Researcher: The target is an allophanate hydrolase-related protein from Pseudomonadota.

Target sequence: MVGAHLSDMPLNGQLTERGAVLPGSTLTSAACHLYALPGTVPPKPGLLRTGEGTPIAVELWEMPVAHYGSFVALIPPPLGIGTLELVNGRHVQGFLCEAWATQGAADITSLGGWRAFMRLRNQQNANT

Starting nanobody, numbered sequentially along the chain: EVQLVESGGGLVQAGGSLRLSCVASGIDLSSDMGAWYRQPPGNERDWVATIADDITAYADSVKGRFTVSRDNAKNTLYLQMNSLEPEDTATYYCWDLENAIWGQGTLVTVSS

Structure prediction before any mutation:
């Protein structure tokens, strides 16, 4: 299975223990919005395929099909597996959020990735 | 401190060209995701172009006319803008994702 997740997600152990390899980083097509989902500290990232937006930074992974089910079972609501289009037109599996979860969430699409959001959040905390 | 400084904006006739520069200090751009955005007068900031390693992407409105590039030796991000149209009038900003920092912007005005 080939998939993608947002950069700086703390998934490396879960991927590695299932025999995943991490071929590198890339971008989604400019057809996604990114949200900071409320309800936890820190907030969760929510990626939604909207048909317009900016490229979002993601990391690729390759996992044996035999281990994929147990990986998917770890995904909490409102996240799930859906289809992402990459900037080169390739389709991969990735973490998408359910549309209802974006109600009232901060739209952070213009930052281009989760890493930038977390840096800004950490800078604000350091200044308070 | 970390800083991005845009330059190269100005007044240009429709059909003309400009090259914008974004010089970084305090950080190294060489492996970062860099982007150009623009803010037309009275409007929100819109995505223009992105460069990550060897990957480039462009908004449909500028595809084929604009080229984003990076010179790692000069720690500088570029936007080559050709075949400029009045609709390209905006303040142009560079963005570095890894450090979450914007430049101050450079104004581009395209007259008809």
């Amino acid at each position: 299975m080939v998939g993608a997740h947002l950069s700086d997600m703390p998934l490396n152990g879960q991927l590695t223990e299932r025999g995943a390899v991490l071929p590198g980083s890339t971008l989604t097509s400019a057809a996604c919005h990114l949200y900071a989902l409320p309800g936890t500290v820190p907030p969760k990232p929510g990626l939604l395929r909207t048909g317009e937006g900016t490229p979002i930074a993601v990391e690729l992974w390759e996992m044996p099909v035999a281990h994929y089910g147990s990986f998917v079972a770890l995904i909490p609501p409102p996240l799930g597996i859906g289809t992402l289009e990459l900037v080169n037109g390739r389709h991969v599996q990735g973490f998408l959020c359910e549309a209802w979860a974006t109600q009232g969430a901060a739209d952070i699409t213009s930052l281009g990735g989760w890493r930038a959001f977390m840096r800004l959040r950490n800078q604000q905390n350091a200044n308070t | 401190e970390v800083q991005l400084v845009e330059s190269g904006g100005g007044l240009v006739q429709a059909g003309g060209s400009l090259r914008l520069s974004c010089v970084a200090s305090g950080i190294d751009l060489s492996s970062d995701m860099g982007a150009w955005y623009r803010q037309p007068p009275g409007n929100e900031r819109d995505w223009v172009a992105t460069i990550a390693d060897d990957i480039t992407a462009y908004a449909d409105s500028v595809k084929g006319r604009f080229t984003v590039s990076r010179d790692n030796a000069k720690n500088t991000l570029y936007l080559q803008m050709n075949s400029l149209e009045p609709e390209d009038t905006a303040t142009y900003y560079c963005w570095d994702l890894e450090n979450a920092i914007w430049g101050q912007g450079t104004l581009v005005t395209v007259s008809s």

Modeller: Every structure and every change in binding described here is a prediction, not a measurement.

Researcher: What happens with I55E and A100W in the binder?

Modeller: Predicted binding is greatly reduced. In the starting design, Ile55 in CDR2 rests against the target's Thr26 and Val87, while Ala100 in CDR3 meets a target helix at Ala116, Arg119 and Leu120. Tryptophan may be too bulky there, but the mutant has no reliable modelled position, and the two effects can't be separated.

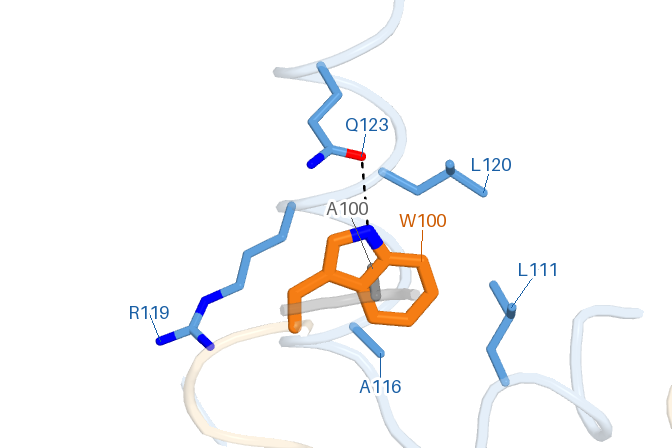
A100W near the target's Ala116, Arg119 and Leu120, with the old side chain gray, the new one orange and target residues blue. Throughout, dashed lines are the polar contacts of just the one model drawn; the text follows the consensus of the predictions, so the two can differ.

Researcher: And W95Y with A100Y?

Modeller: This mutant is expected to be a much weaker binder, and its placement is uncertain. Trp95 in CDR3 normally hydrogen-bonds to the backbone of target Leu111 and lies against Leu111 and Ala116. Tyrosine may not reproduce that geometry, or a ring replacing Ala100 may crowd the helix.

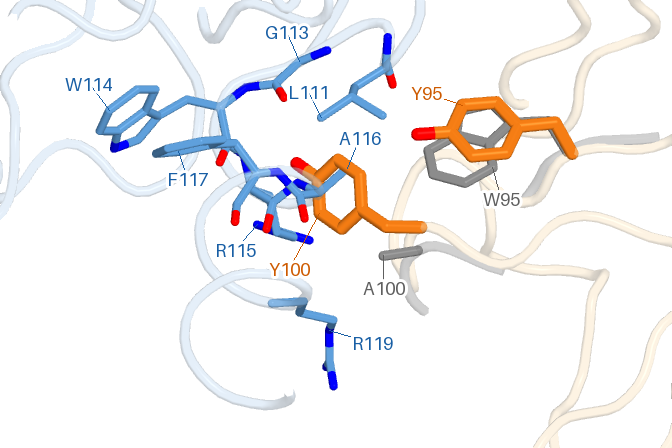
W95Y and A100Y laid onto the earlier design's pose, near target Leu111, Arg115, Ala116 and Arg119.

Researcher: How do A52L and E98L fare together?

Modeller: They are predicted to strengthen binding, and become part of the baseline. In CDR2, Ala52 only grazes the target's Leu27, whereas Leu52 covers the strand from Ser25 to Leu27. In CDR3, Glu98 gives up a salt bridge to target Arg115 and a backbone hydrogen bond to Arg119, and Leu98 leans on Arg115 instead. Binder Asn99 gains a hydrogen bond to Arg119, while Ile55 loses touch with Val87. Added nonpolar contact plausibly outweighs the lost charge pair, though neither substitution is isolated.

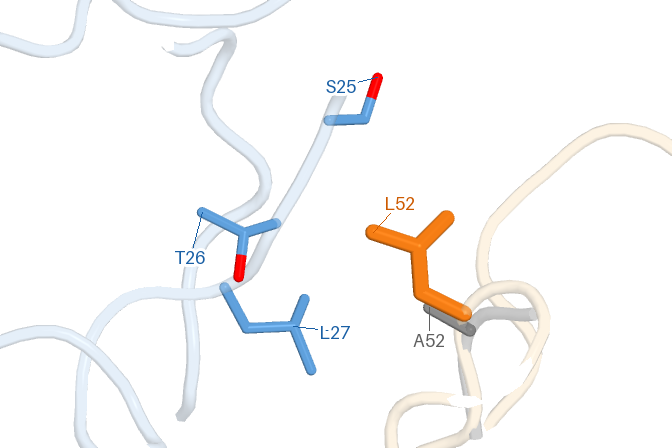
A52L beside target Ser25, Thr26 and Leu27.

Researcher: What about W95N and L97I?

Modeller: The pair comes out far behind in the prediction, with no dependable arrangement of the complex. Asparagine lacks the broad ring that Trp95 sets against the target's Leu111 and Ala116. Leu97, also in CDR3, lies over target Gly112, Gly113 and Ala116, where isoleucine's branch near the backbone may fit poorly. Either could be responsible.

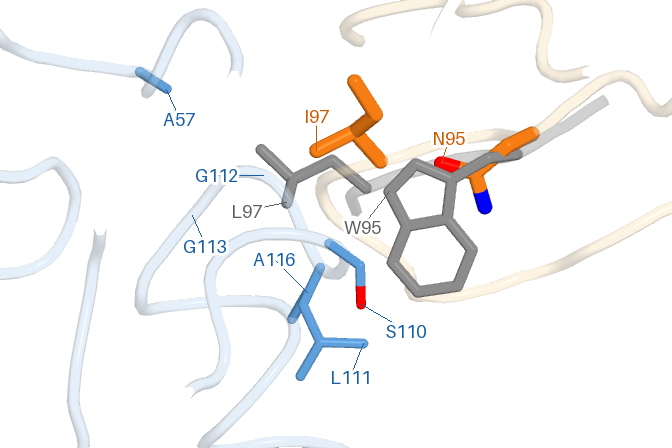
W95N and L97I with target Leu111, Gly112, Gly113 and Ala116.

Researcher: Suppose the binder takes D32S and A57G.

Modeller: Predicted affinity is much lower. Asp32 in CDR1 only brushes the target's Arg115, and Ser32 makes no lasting contact. The binder's Ala57 in CDR2 skims target Leu27, Pro55 and Val87, while glycine skims only Val87. Binder Asn99 also loses its bond to Arg119. These modest changes don't readily explain so large a drop.

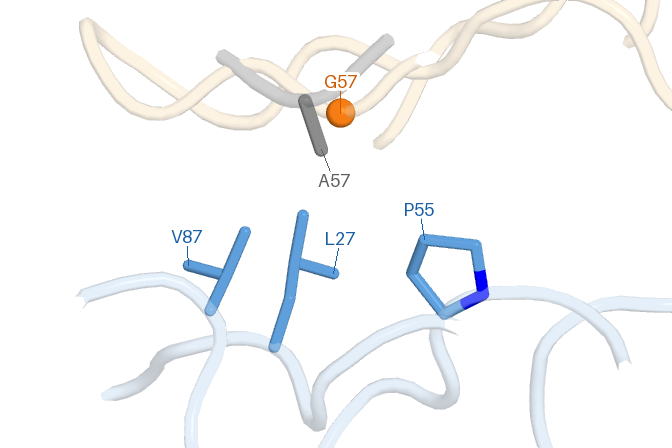
The binder's A57G near target Leu27, Pro55 and Val87.

Researcher: What does L97N do alone?

Modeller: It is predicted to weaken binding. Asn97 forms a hydrogen bond to the backbone of target Leu111, but gives up leucine's close fit over Gly112, Gly113 and Ala116. Glycines leave the backbone exposed, and covering that surface seems to be worth more than the new bond.

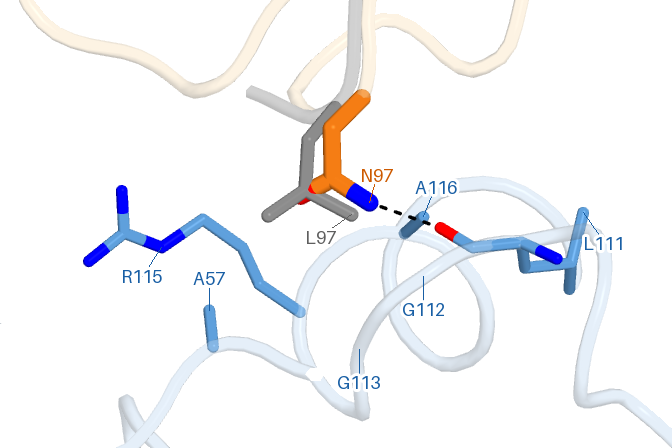
L97N with target Leu111, Gly112, Gly113 and Ala116.

Researcher: How about S31G with I55E?

Modeller: Predicted binding is improved, so both join the baseline. Position 31 in CDR1 has no persistent target contact before or after. Ile55 simply rests on the target's Thr26, whereas Glu55 hydrogen-bonds to it and reaches Val87. Binder Thr50 gains contact with target Pro55, and Asn99 loses its bond to Arg119. Glutamate suits a threonine partner, though glycine could contribute through loop shape. This also points to A100W as the likelier trouble in the first mutant.

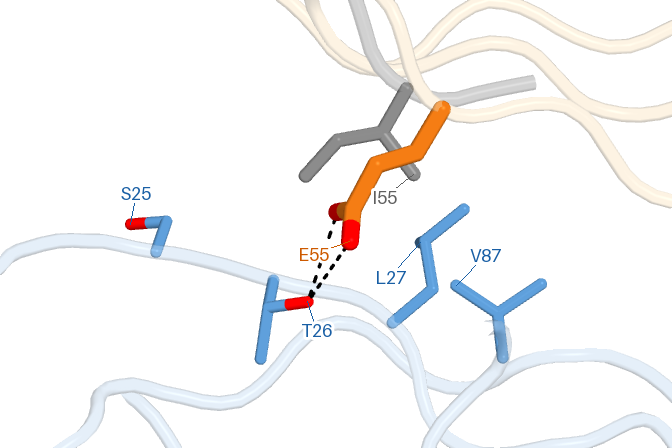
I55E beside target Thr26 and Val87.

Researcher: What comes of L52T and L97I?

Modeller: A much weaker binder is expected. Thr52 keeps the target's Leu27 but lets go of Ser25 and Thr26. Where Leu97 sits firmly on target Gly113 and Ala116, Ile97 makes only glancing contacts, and binder Thr50 loses Pro55. Both patches appear to loosen, so the loss can't be assigned to one.

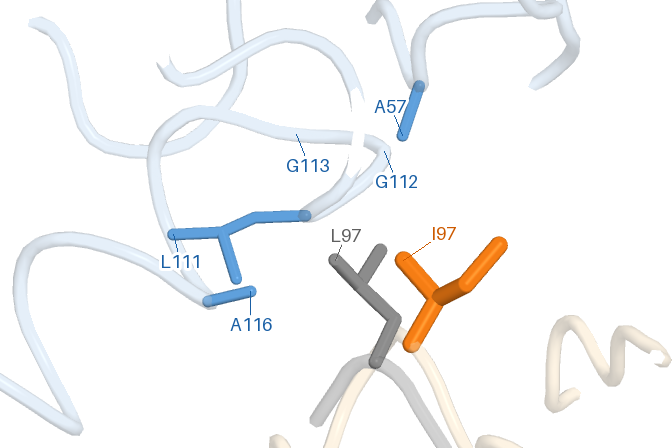
L97I near target Ala57, Leu111, Gly112 and Ala116.

Researcher: And L97T by itself?

Modeller: That comes out behind in the prediction. Thr97 only skims the target's Leu111, Gly112, Gly113 and Ala116, and a new contact between binder Met33 and target Ala57 doesn't make up for it. Threonine is probably too short to cover what leucine does.

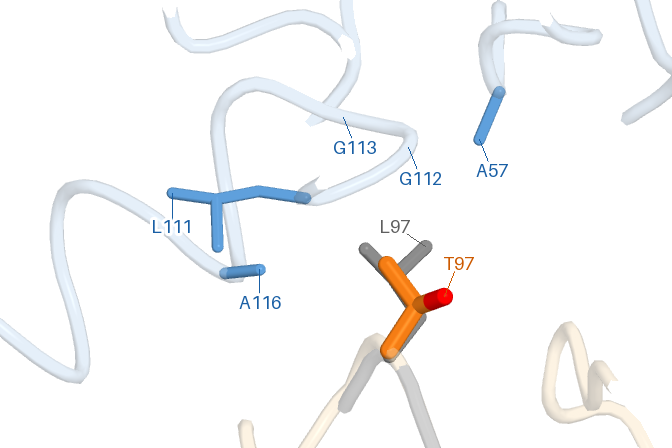
L97T with target Leu111, Gly112, Gly113 and Ala116.

Researcher: What is the effect of L52S?

Modeller: It is predicted to weaken binding sharply. Ser52 retains only Leu27 of the target strand, losing Ser25 and Thr26. Binder Thr50 also loses target Pro55, and Leu97 shifts from Gly113 to Gly112. As a lone substitution, this is good evidence that leucine's nonpolar bulk matters at 52.

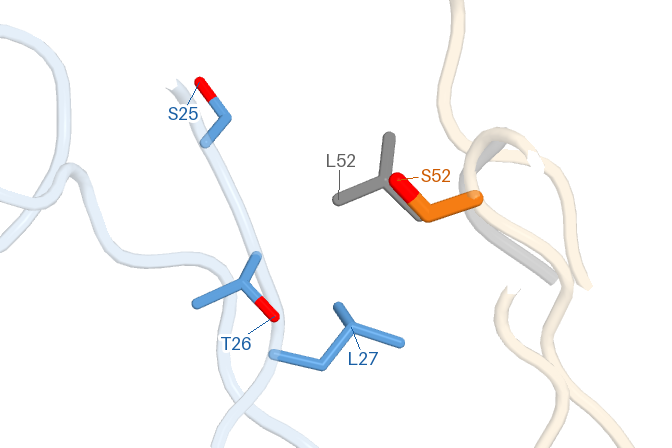
L52S beside target Ser25, Thr26 and Leu27.

Researcher: Where do E55D and L97Q leave things?

Modeller: Predicted binding is essentially unchanged, and the baseline keeps Glu55 and Leu97. Asp55 preserves the hydrogen bond to target Thr26 and the contact with Val87. Gln97 covers target Gly112, Gly113 and Ala116 and hydrogen-bonds to the Gly113 backbone, while the binder's Leu98 backbone bonds to Arg119. Glutamine may have the reach that asparagine and threonine lack, though the two substitutions could be offsetting each other.

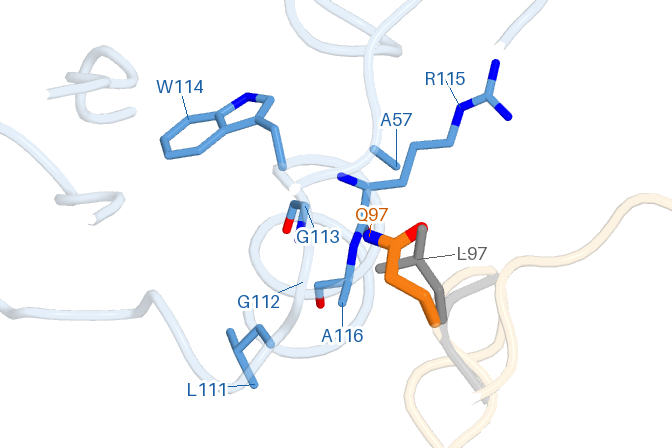
L97Q with target Gly112, Gly113 and Ala116.

Researcher: What if the substitution is L97K?

Modeller: Predicted affinity falls a long way. Lys97 leaves the target's Gly113 and Ala116 for a salt bridge with Asp8 and contact with Ala57. Binder Trp95 loses its bond to Leu111, Thr50 loses Pro55, and Leu98 trades its close contact with Arg115 for a backbone hydrogen bond. Despite a few new contacts, reaching that charge seems to unsettle the surrounding interface.

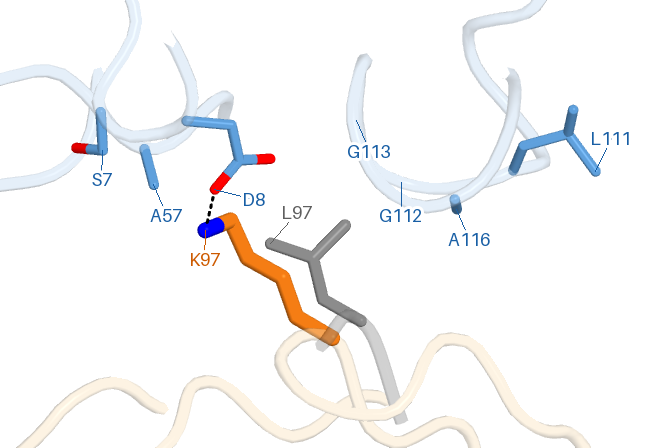
L97K with target Asp8, Ala57, Gly113 and Ala116.

Researcher: How does M33Y do?

Modeller: It is expected to give a stronger binder, and is carried into the baseline. Met33 in CDR1 touches the target's Leu27 and Gly112. Tyr33 keeps both, adds target Ala57 and hydrogen-bonds to the backbone of Pro55, while binder Leu97 moves from Gly113 to Gly112. The ring probably fills this largely nonpolar space while placing its hydroxyl at a backbone partner.

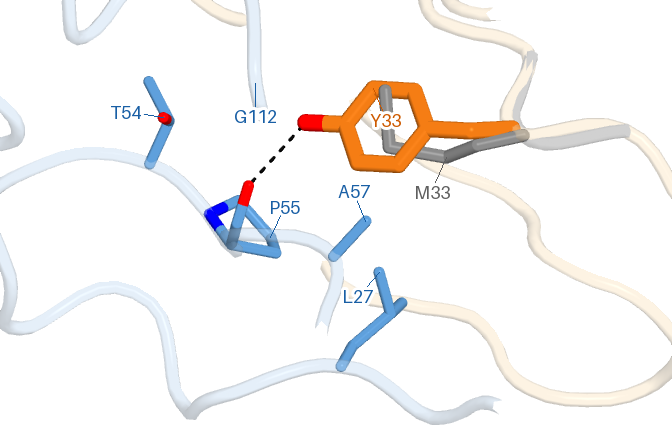
M33Y among target Leu27, Pro55, Ala57 and Gly112.

Researcher: What about E55W with A100Y?

Modeller: The mutant comes out far behind in the prediction, and can't be placed reliably. Tryptophan removes the carboxylate that bonds to target Thr26, and tyrosine puts a ring where Ala100 nestles against Ala116, Arg119 and Leu120. Crowding at the helix would fit all the aromatic mutants at 100, but each has a second substitution.

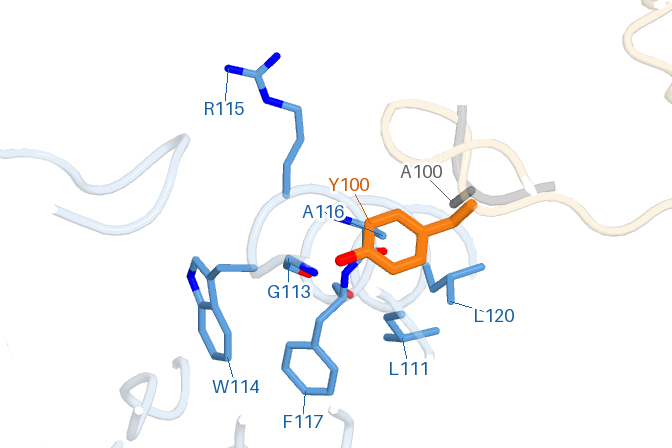
A100Y laid onto the earlier design's pose, near target Arg115, Ala116 and Leu120.

Researcher: And Y33R?

Modeller: Predicted binding is greatly reduced. Arg33 keeps the target's Leu27 and Gly112 and the bond to the Pro55 backbone, and even adds a bond to Thr54, while binder Leu97 regains Gly113. It loses target Ala57, however. The likely cost is replacing a ring with a partly buried charge that has no acidic partner.

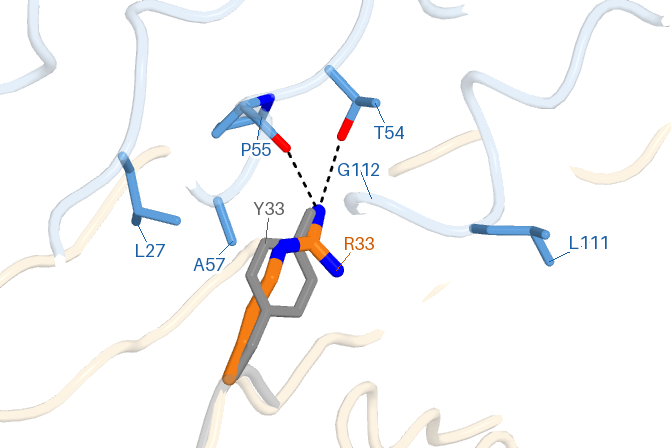
Y33R among target Leu27, Thr54, Pro55, Ala57 and Gly112.

Researcher: What happens with L52A and L98I?

Modeller: Predicted affinity is lower. Ala52 reaches only Leu27 on the target strand, and Ile98 just grazes Arg115 and Arg119, where Leu98 lies against Arg115. Binder Thr50 loses Leu27, though framework Tyr37 gains target Thr54. Thinner contact at either site could account for it.

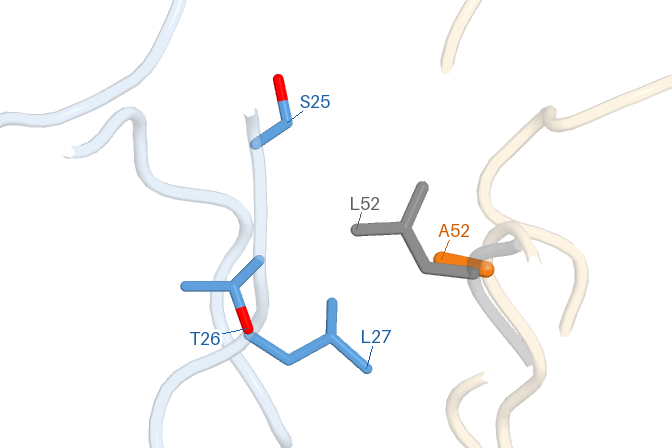
L52A beside target Ser25, Thr26 and Leu27.

Researcher: How do Y33K and E55L turn out?

Modeller: Together they are predicted to weaken binding severely. Lys33 hydrogen-bonds to the target backbone at Pro55 and Gly112, but of tyrosine's nonpolar contacts it keeps only Leu27. Leu55 touches target Thr26 and Val87 without glutamate's hydrogen bond, and binder Leu97 loses Gly112. The lysine echoes the arginine result, although the change at 55 may contribute.

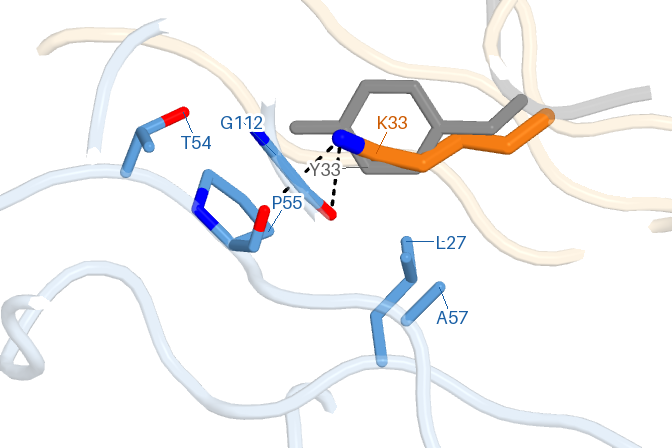
Y33K among target Leu27, Pro55, Ala57 and Gly112.

Researcher: What about Y33Q with L52F?

Modeller: This is expected to be a far weaker binder. Gln33 holds only the target's Leu27, losing Ala57, Gly112 and the bond to Pro55. Phe52 spans Ser25 to Leu27 as leucine does, but binder Thr50 loses Leu27 and the Asn99 backbone loses a bond to Arg119. The missing tyrosine looks the likelier cause, though phenylalanine isn't cleared.

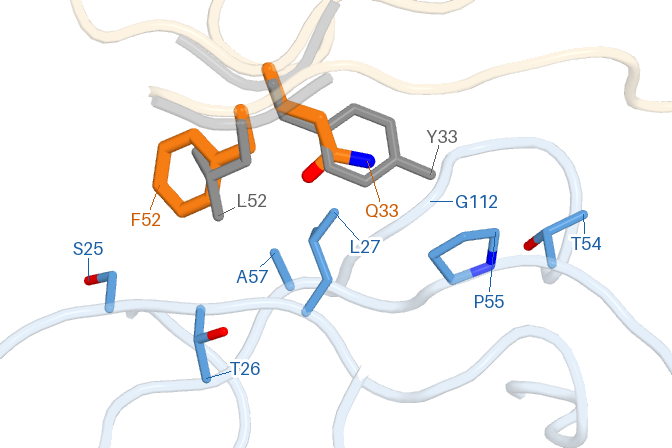
Y33Q and L52F with target Ser25, Thr26, Leu27, Pro55, Ala57 and Gly112.

Researcher: And L52V with W95F?

Modeller: Predicted binding is much reduced, with no trustworthy model of the complex. Valine has less reach than leucine along the target's Ser25 to Leu27, and phenylalanine lacks the ring NH that lets Trp95 bond to the Leu111 backbone. Either or both may matter.

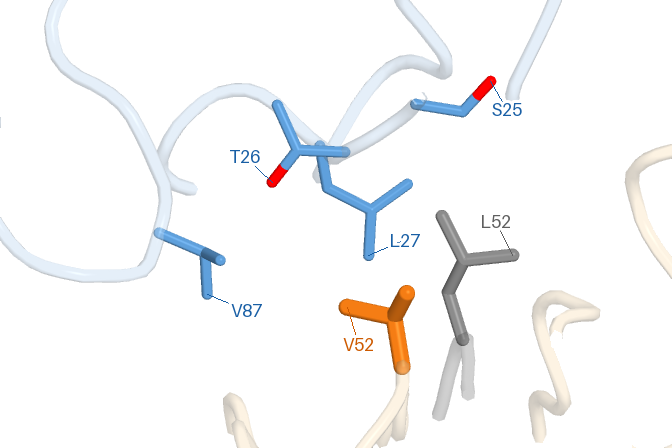
L52V near target Ser25, Thr26 and Leu27.

Researcher: Which design is best overall?

Modeller: The baseline carrying S31G, M33Y, A52L, I55E and E98L. Its predicted affinity is far higher than the starting design's, and its interface is modelled with confidence.

Its sequence is: EVQLVESGGGLVQAGGSLRLSCVASGIDLSGDYGAWYRQPPGNERDWVATILDDETAYADSVKGRFTVSRDNAKNTLYLQMNSLEPEDTATYYCWDLLNAIWGQGTLVTVSS

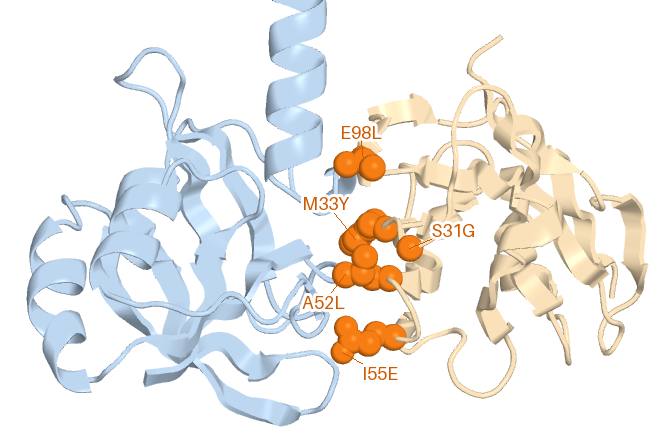
The whole final complex, with the target pale blue, the binder pale orange and side chains that differ from the start as orange spheres.

Researcher: So what does this target want from a binder?

Modeller: The predictions favor close, mostly nonpolar coverage, with hydrogen bonds that come without sacrificing fit. Single substitutions support Tyr33 between the target's Leu27, Ala57 and Gly112, bonded to the Pro55 backbone; Leu52 along target Ser25 to Leu27; and Leu97 over target Gly112 and Ala116, where glutamine may also serve.

Paired substitutions suggest, less firmly, an acidic residue at 55 for target Thr26, Leu98 against target Arg115, Trp95 at the target's Leu111, and a small Ala100 against the helix. The binder's Tyr37 at target Ser110, Trp47 at Ala30, Thr54 and Pro55, Thr50 at Leu27 and Pro55, and Asn99 at Arg119 complete the modelled interface, though none is varied.

The predictions disfavor positive charges at binder positions 33 and 97, short side chains at 52 and 97, and probably rings at 100 or replacements for Trp95. Here, an extra hydrogen bond or salt bridge is not expected to repay the loss of a snug fit.